Nanobody variants against the PTS system lactose-specific EIIA component

A phenylalanine projecting from a helix marks the centre of this site on the target, the PTS system lactose-specific EIIA component from Bacillota. All structures and outcomes described here are computed predictions, not experimental measurements.

Target sequence: MSQNISMEQIFTIIGLAGDAKSGFYQAFELIKNNEYEEAEKLIKEANETLTQAHRIQTELITLEAQGNKSEVGVILIHAQDHLMNAILTKELINHMISMQKQINELKK

Starting nanobody sequence: QLQLVESGGGLVQAGGSLRLSCTASGSWNTMGWFRQGPGKEREFVAVIFSSDGFTYYVDSVKGRFTISRDNAKNTLYLQMNSLKSEDTAVYYCAAVAAVGRNSLYWGKGTRVTVSS

Modelled complex:
Amino acid sequence: MSQNISMEQIFTIIGLAGDAKSGFYQAFELIKNNEYEEAEKLIKEANETLTQAHRIQTELITLEAQGNKSEVGVILIHAQDHLMNAILTKELINHMISMQKQINELKK
Amino acid sequence: QLQLVESGGGLVQAGGSLRLSCTASGSWNTMGWFRQGPGKEREFVAVIFSSDGFTYYVDSVKGRFTISRDNAKNTLYLQMNSLKSEDTAVYYCAAVAAVGRNSLYWGKGTRVTVSS
Repeated sequence: MSQNISMEQIFTIIGLAGDAKSGFYQAFELIKNNEYEEAEKLIKEANETLTQAHRIQTELITLEAQGNKSEVGVILIHAQDHLMNAILTKELINHMISMQKQINELKK
Repeated sequence: QLQLVESGGGLVQAGGSLRLSCTASGSWNTMGWFRQGPGKEREFVAVIFSSDGFTYYVDSVKGRFTISRDNAKNTLYLQMNSLKSEDTAVYYCAAVAAVGRNSLYWGKGTRVTVSS
């Protein structure tokens, strides 16, 4: 039962999802200020962070499917919520950035 | 340089109270406390998510322990009330960042001993 490290993994998912979401929001703010190169760098970093969180989630789902239930069921659900929200944020921010770039051009 | 420094551990009688502190270098979205009792694996105690104030506790400490954060001081706290001998452990501050190859960072720990 050294696999009680699942709480460390859940803790990590929540943190990485939050970091990724913050990165997407910050990138959008940079786009509003015409700082496209820095925004692109933040988006790349946020995507890498989200990929890390997703890999950990997959490991946890695999362990639970193998019958390794834990006392952290509610907190795992919360971690899934954070991860899904970060994924949605990524998709929405991509659309908002496209629209913001059009707005920036119209303001010239 | 990412650093987590715990303080506030010590010897306390059962039923007593102790307040742990963890000062962090930099800003972190997720911070929490873990503990390792004698001969045991490290176990989760509590977490706080600073953006929305979400907190979660392991069942054995619910109602007795309170996690909190002072963002201005970049300091995480654990208020431990109604302490039991089972709470004897080294308490570790933990934080998450996507920096380098490691995502989960640990302090050095602070020892709490609860005597009868």

Numbering is sequential along each chain rather than by an antibody scheme. In the starting complex, binder Thr30, Phe34, Val47, Ala94, Val96 and Leu104 surround target Phe11. Binder Phe49, Phe54 and Tyr56 together cover target Ile14, Ile75 and His78, while binder Arg42 forms a salt bridge with target Glu8. Every edit is made in the binder, and each variant is built from and compared with the template, the best design so far.

(1) Phe54Val with Val96Tyr is inferior by the score. In the template, binder Phe54 rests on target Ile75 and His78, and binder Val96 lies against target Phe11, Thr12, Gly15 and Leu16. The variant cannot be placed reliably, so lost aromatic contact and crowding by tyrosine are only possible explanations.

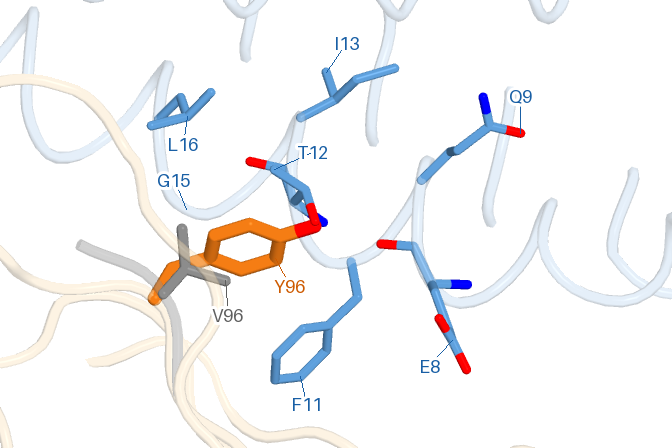
Val96Tyr near target Phe11, Thr12, Gly15 and Leu16, with the variant laid onto the template's pose (old side chain gray, new one orange, target residues blue). Here and below, any dashes link polar atoms that lie close in one sampled model; the discussion ignores those that don't recur across predictions.

(2) Asn29Arg with Ala94Val is predicted to bind more weakly. Binder Asn29 originally hydrogen-bonds to target Asp19, and binder Ala94 touches target Phe11. Both replacements are larger and may not fit, but the modelled complex is too uncertain to show their contacts.

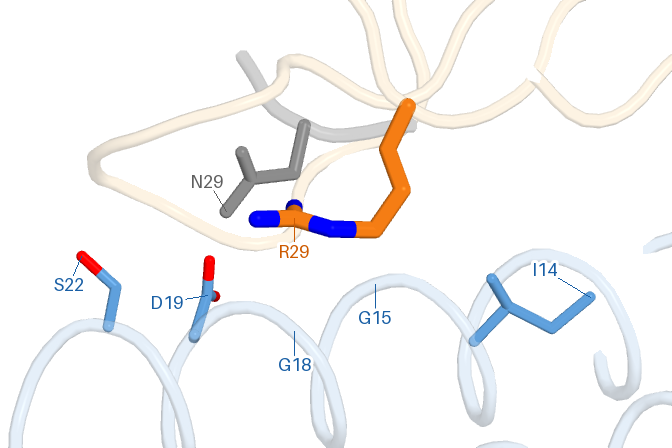
Asn29Arg beside target Gly15, Gly18 and Asp19.

(3) With Val47Met, the modelled interface improves, and this variant becomes the template. Both side chains contact target Phe11, so no new partner explains the gain. The longer, flexible methionine may fill the space beside the ring more completely.

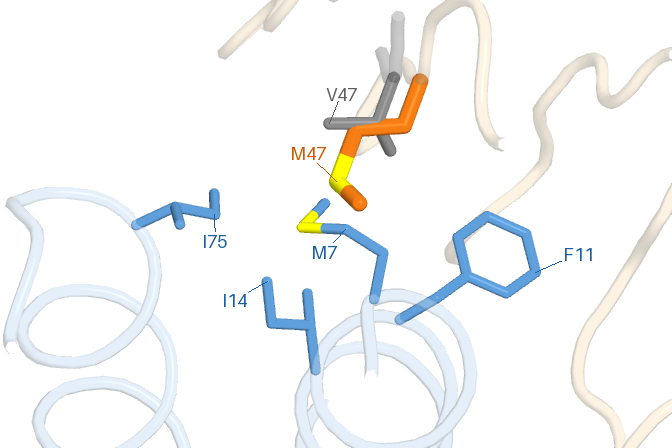
Val47Met among target Met7, Phe11, Ile14 and Ile75.

(4) Tyr56Met with Ala98Asn leaves predicted affinity about the same, and neither edit is kept. Binder residue 56 stays on target Ile75 while exchanging target Met7 for His78. Binder residue 98 still touches target Thr49 but loses its backbone hydrogen bond to target Asp19. These changes may be minor or may offset one another.

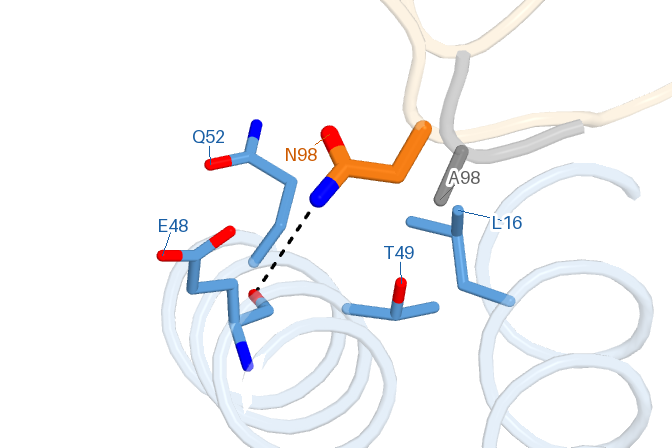
Ala98Asn near target Leu16, Glu48, Thr49 and Gln52.

(5) Gly32Asn with Ala94His is strongly disfavored by the calculation. In the template, binder Gly32 grazes target Phe11 and binder Ala94 sits against it. The variant has no dependable binding orientation, plausibly because larger polar side chains occupy the room that the ring needs.

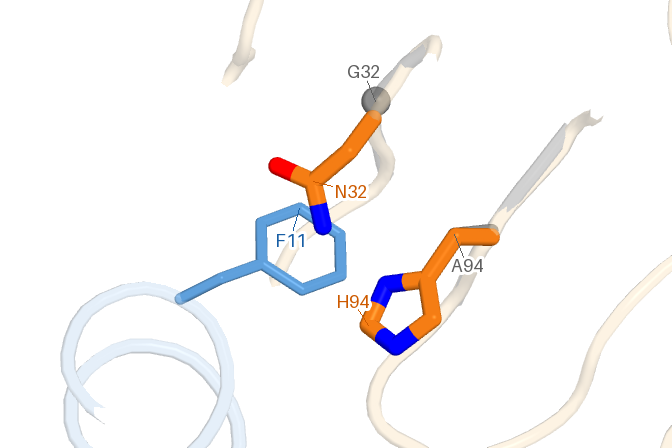
Ala94His and Gly32Asn around target Phe11, with the variant laid onto the template's pose.

(6) Gly32Trp alone gives much lower predicted affinity. A bulky indole replaces a glycine at the edge of target Phe11, and again no trustworthy complex emerges. Since tryptophan is largely hydrophobic, size rather than polarity seems the likely difficulty here.

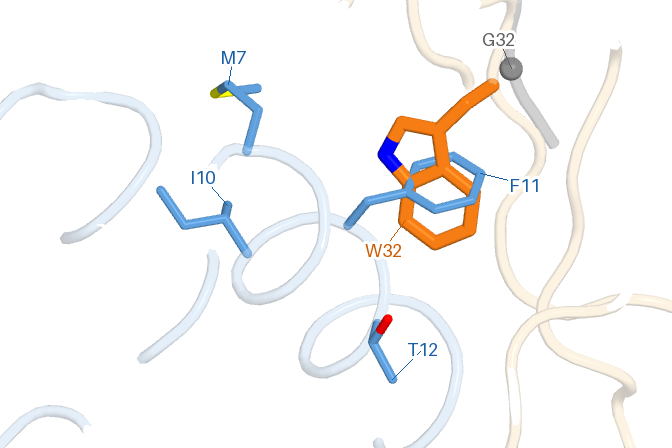
Gly32Trp near target Met7, Ile10, Phe11 and Thr12, with the variant laid onto the template's pose.

(7) Phe49Glu with Val99Gly is predicted to bind more tightly, and both edits are carried forward. Binder Glu49 keeps the phenylalanine's contacts with target Ile14 and His82, reaches target His78, and hydrogen-bonds to both histidines. A carboxylate can accept hydrogen bonds from imidazoles far better than a phenyl ring can. Binder Val99 has no consistent partner, whereas the Gly99 backbone bonds to target Asp19, replacing the bond from binder Ala98. Binder Asn102 also gains a hydrogen bond to target Thr49. This variant does not separate the two edits' contributions.

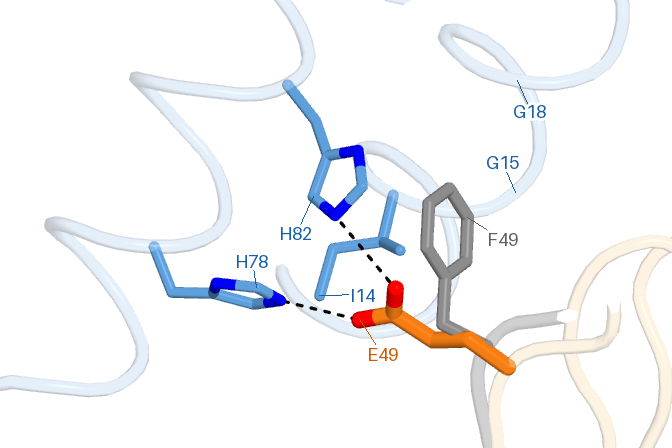
Phe49Glu beside target Ile14, His78 and His82.

(8) Asn29Ser with Thr30Val is superior by the score and becomes the template. The hydrogen bond to the backbone of target Gly15 passes from binder Thr30 to Ser29, which still touches target Asp19. Binder Val30 lies against target Phe11 and Gly15. The pair may divide the work better, with a small hydroxyl group meeting the backbone and a nonpolar side chain meeting the ring.

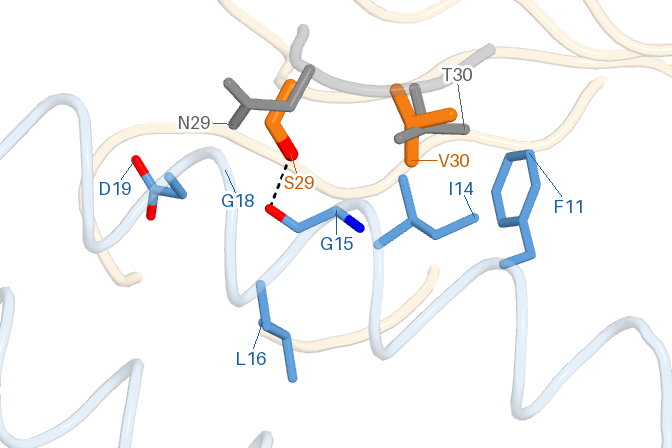
Asn29Ser and Thr30Val along target Phe11, Gly15, Gly18 and Asp19.

(9) Tyr56Phe with Ser103Thr is about level by the score, so the template stands. Binder Phe56 retains target Ile75 and adds target Met7, while neither residue at binder position 103 engages the target steadily. The tyrosine hydroxyl therefore appears dispensable.

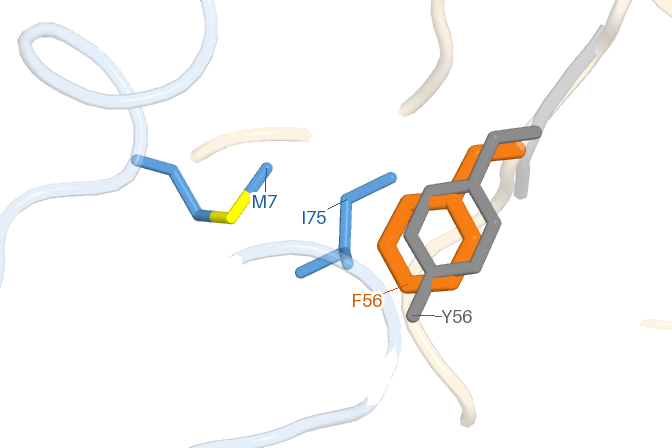
Tyr56Phe beside target Met7 and Ile75.

(10) Val96Ile with Asn102Arg is neither favored nor disfavored by the calculation and is not retained. Binder Ile96 adds target Thr12 to the valine's contacts. Where binder Asn102 only brushes target Leu16, Arg102 lies against it, hydrogen-bonds to target Thr49 and forms salt bridges with target Asp19 and Glu45. These added contacts do not explain the neutral outcome.

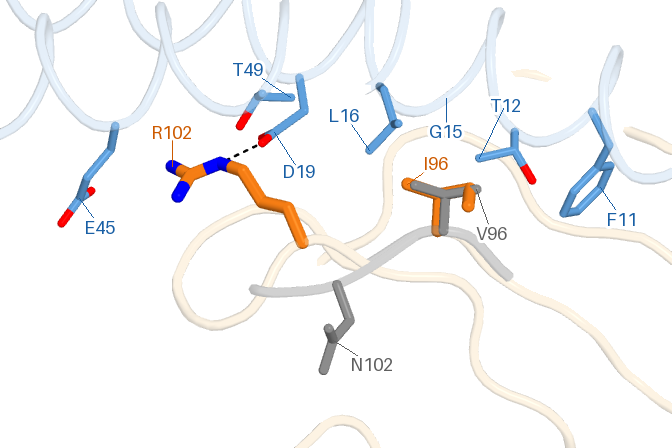
Asn102Arg and Val96Ile with target Phe11, Leu16, Asp19, Glu45 and Thr49.

(11) With Ser29Asn and Glu49Phe, both returns to starting residues, the modelled interface deteriorates sharply. Binder Asn29 loses the serine's bond to the target Gly15 backbone and only skims target Ile14 and Gly18. Binder Phe49 touches target Ile14 and His78 but hydrogen-bonds to neither histidine. Loss of these polar anchors is a plausible cause, although neighbouring contacts also shift.

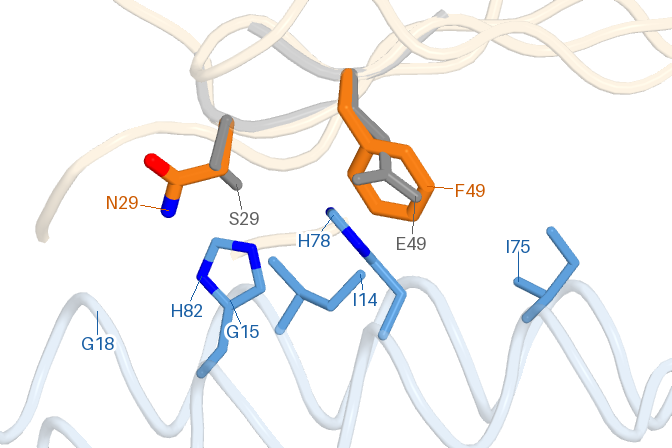
Glu49Phe and Ser29Asn near target Ile14, Gly15, His78 and His82, with the template laid onto the variant's pose.

(12) For Glu49Met with Phe54Tyr, predicted affinity is lower. Binder Met49 preserves contact with target Ile14 and His82, and either ring at binder position 54 rests on target His78. The evident loss is the hydrogen bonding to the histidines, which suggests that a chain of similar length cannot replace the carboxylate. An effect of the tyrosine is not excluded.

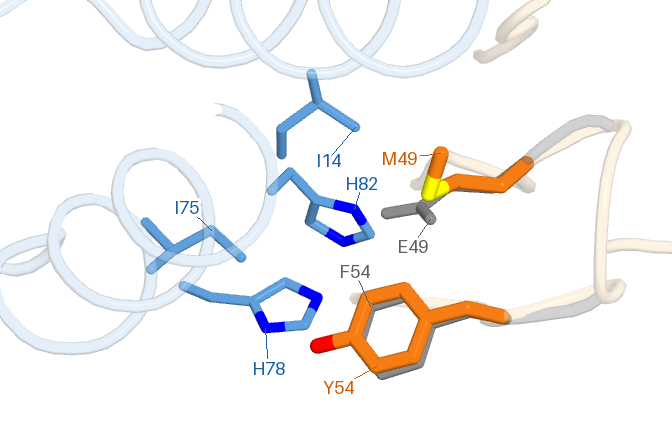
Glu49Met and Phe54Tyr beside target Ile14, Ile75, His78 and His82.

(13) Asn102Arg with Leu104Ile is favored by the calculation and becomes the template. In place of the asparagine's glancing contact, binder Arg102 extends across target Leu16 and Gln52, forms a salt bridge with target Glu48, and hydrogen-bonds to target Thr49 and the Glu45 backbone. Binder Ile104 keeps target Phe11 and adds target Glu8. A long cation suits this acidic patch, but the same arginine brings no net gain in variant 10, so the accompanying edit or the arginine's placement probably matters.

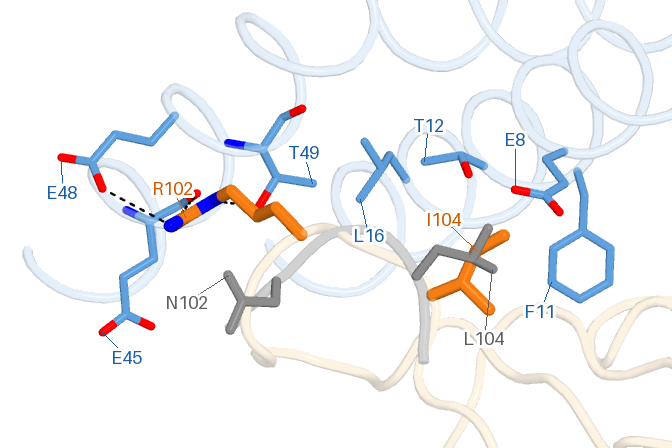
Asn102Arg and Leu104Ile with target Glu8, Phe11, Glu45, Glu48 and Thr49.

(14) Met47Val with Glu49Leu is predicted to bind far more weakly. In this template, binder Met47 spans target Phe11, Ile14 and Ile75, whereas valine reaches only the first. Binder Leu49 touches target Ile14 and His82 without the glutamate's hydrogen bonds. Both losses probably contribute, in line with variants 3 and 12.

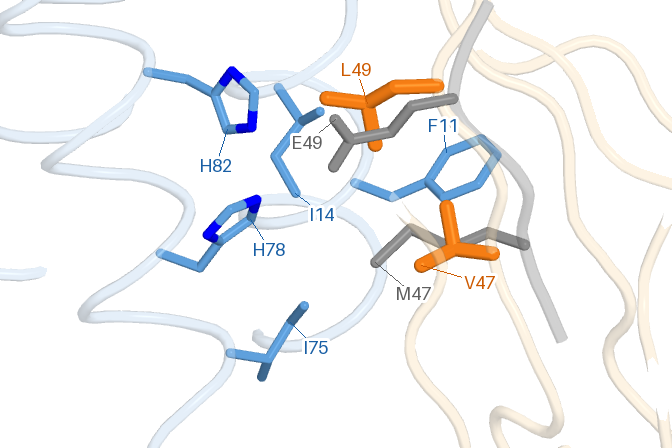
Glu49Leu and Met47Val among target Phe11, Ile14, Ile75, His78 and His82.

(15) Met31Ala leaves predicted affinity essentially unchanged and is not adopted. Either side chain is only marginally in contact with target Phe11, so this position seems to contribute little directly. A backbone hydrogen bond from binder Arg42 to target Asn4 disappears without evident cost.

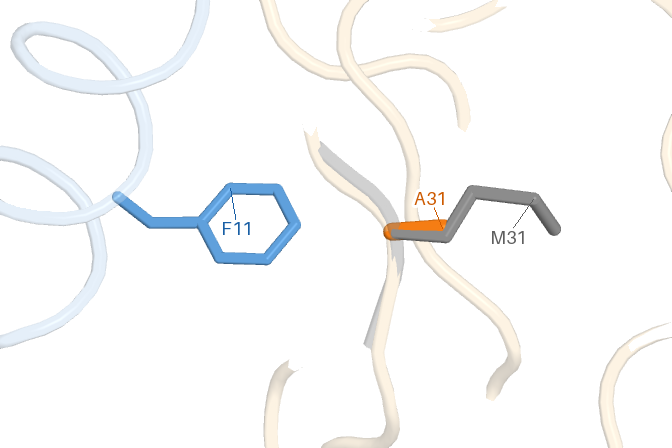
Met31Ala near target Phe11.

(16) Met31Trp with Gly99Tyr is inferior by the score. Binder residue 31 remains at the fringe of target Phe11, and binder Tyr99 keeps the backbone bond to target Asp19. The bond from binder Arg42 to target Asn4 is lost, but that also happens in the neutral variant 15. The contacts leave the decline unexplained, though the added bulk may strain the binder.

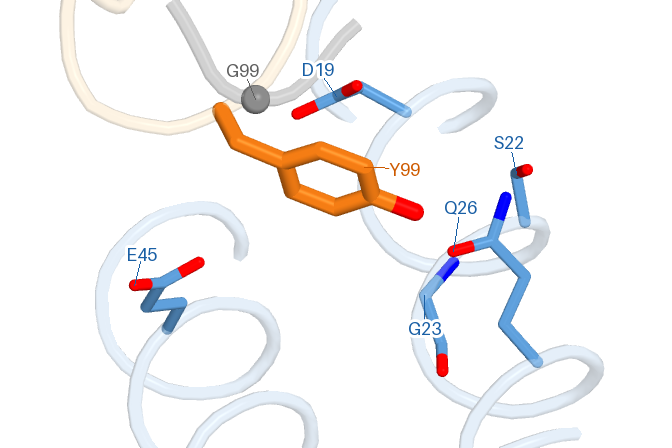
Gly99Tyr near target Asp19, Ser22, Gln26 and Glu45.

(17) With Val96Tyr and Ser103Tyr, predicted affinity is much lower. Binder Tyr96 lies on target Thr12, Gly15 and Leu16 but gives up the valine's contact with target Phe11, and binder residue 103 still has no regular partner. Binder Ser29 and Val30 also lose their packing against target Gly15. Together with variant 1, this suggests that tyrosine is too large for position 96, although it is never tested alone.

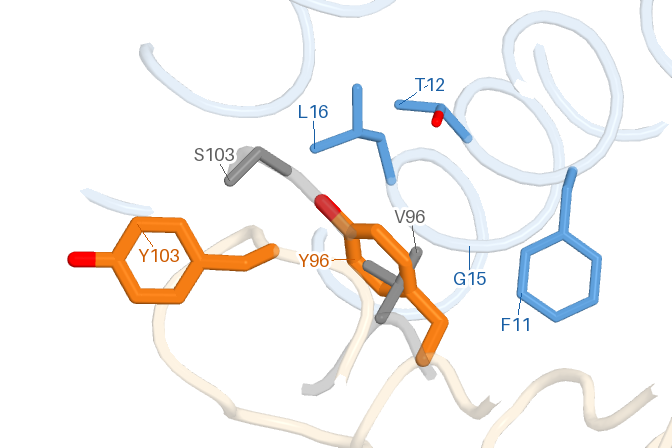
Val96Tyr and Ser103Tyr beside target Phe11, Thr12, Gly15 and Leu16.

(18) Ala94Ser is predicted to bind about as tightly as the template, which is retained. Serine touches target Phe11 just as alanine does. Set beside the valine and histidine of variants 2 and 5, this suggests that small size matters more here than strict hydrophobicity.

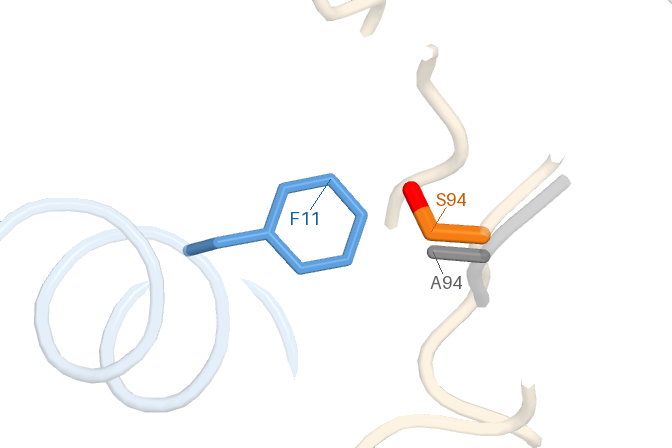
Ala94Ser next to target Phe11.

(19) Ser29Asn with Glu49Phe, now made in the template carrying Arg102 and Ile104, is strongly disfavored by the calculation. This time binder Asn29 keeps the serine's contacts, including the bond to the target Gly15 backbone. Binder Phe49 still meets target Ile14, His78 and His82 but makes no hydrogen bonds to them, and binder Met47 loses target Ile75. The missing carboxylate is thus the likeliest cause.

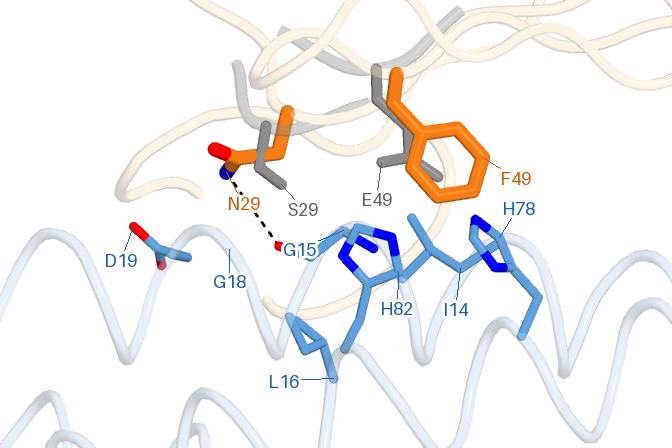
Ser29Asn and Glu49Phe with target Ile14, Gly15, Asp19, His78 and His82.

The best design overall is variant 13, which carries Asn29Ser, Thr30Val, Val47Met, Phe49Glu, Val99Gly, Asn102Arg and Leu104Ile. It is predicted to bind far more tightly than the starting nanobody, and its interface is modelled with confidence.

Final sequence: QLQLVESGGGLVQAGGSLRLSCTASGSWSVMGWFRQGPGKEREFVAMIESSDGFTYYVDSVKGRFTISRDNAKNTLYLQMNSLKSEDTAVYYCAAVAAGGRRSIYWGKGTRVTVSS

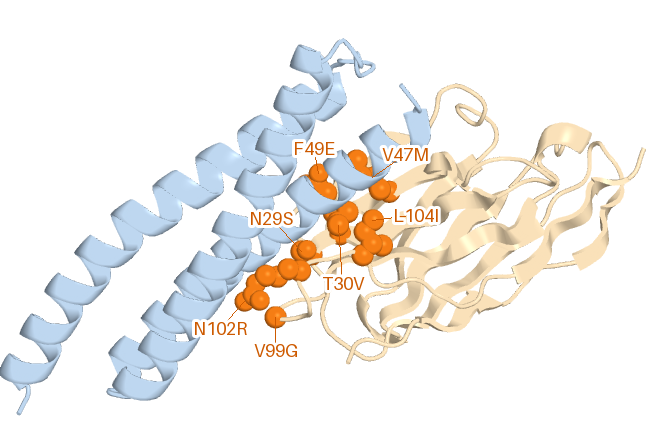
The whole final complex, with the target pale blue, the binder pale orange and the side chains that differ from the start as orange spheres.

The predictions favor a nonpolar pocket for target Phe11, lined by binder Val30, Phe34, Met47, Val96 and Ile104, with glycine at position 32 and alanine or serine at 94 leaving room for the ring. Among the retained edits, only Val47Met is shown to help on its own. Beside the pocket, the calculation prefers glutamate at binder position 49 to hydrogen-bond with target His78 and His82.

Around the rim, the favored design sets binder Ser29 against the target Gly15 backbone, the binder Gly99 backbone against target Asp19, and binder Arg42 and Arg102 against target Glu8 and Glu48, respectively. Binder positions 31, 56 and 103 appear to tolerate modest changes. The predictions argue against bulky residues at binder positions 32 and 94, tyrosine at 96, large aromatics at 31 and 99 together, and hydrophobic replacements for Glu49.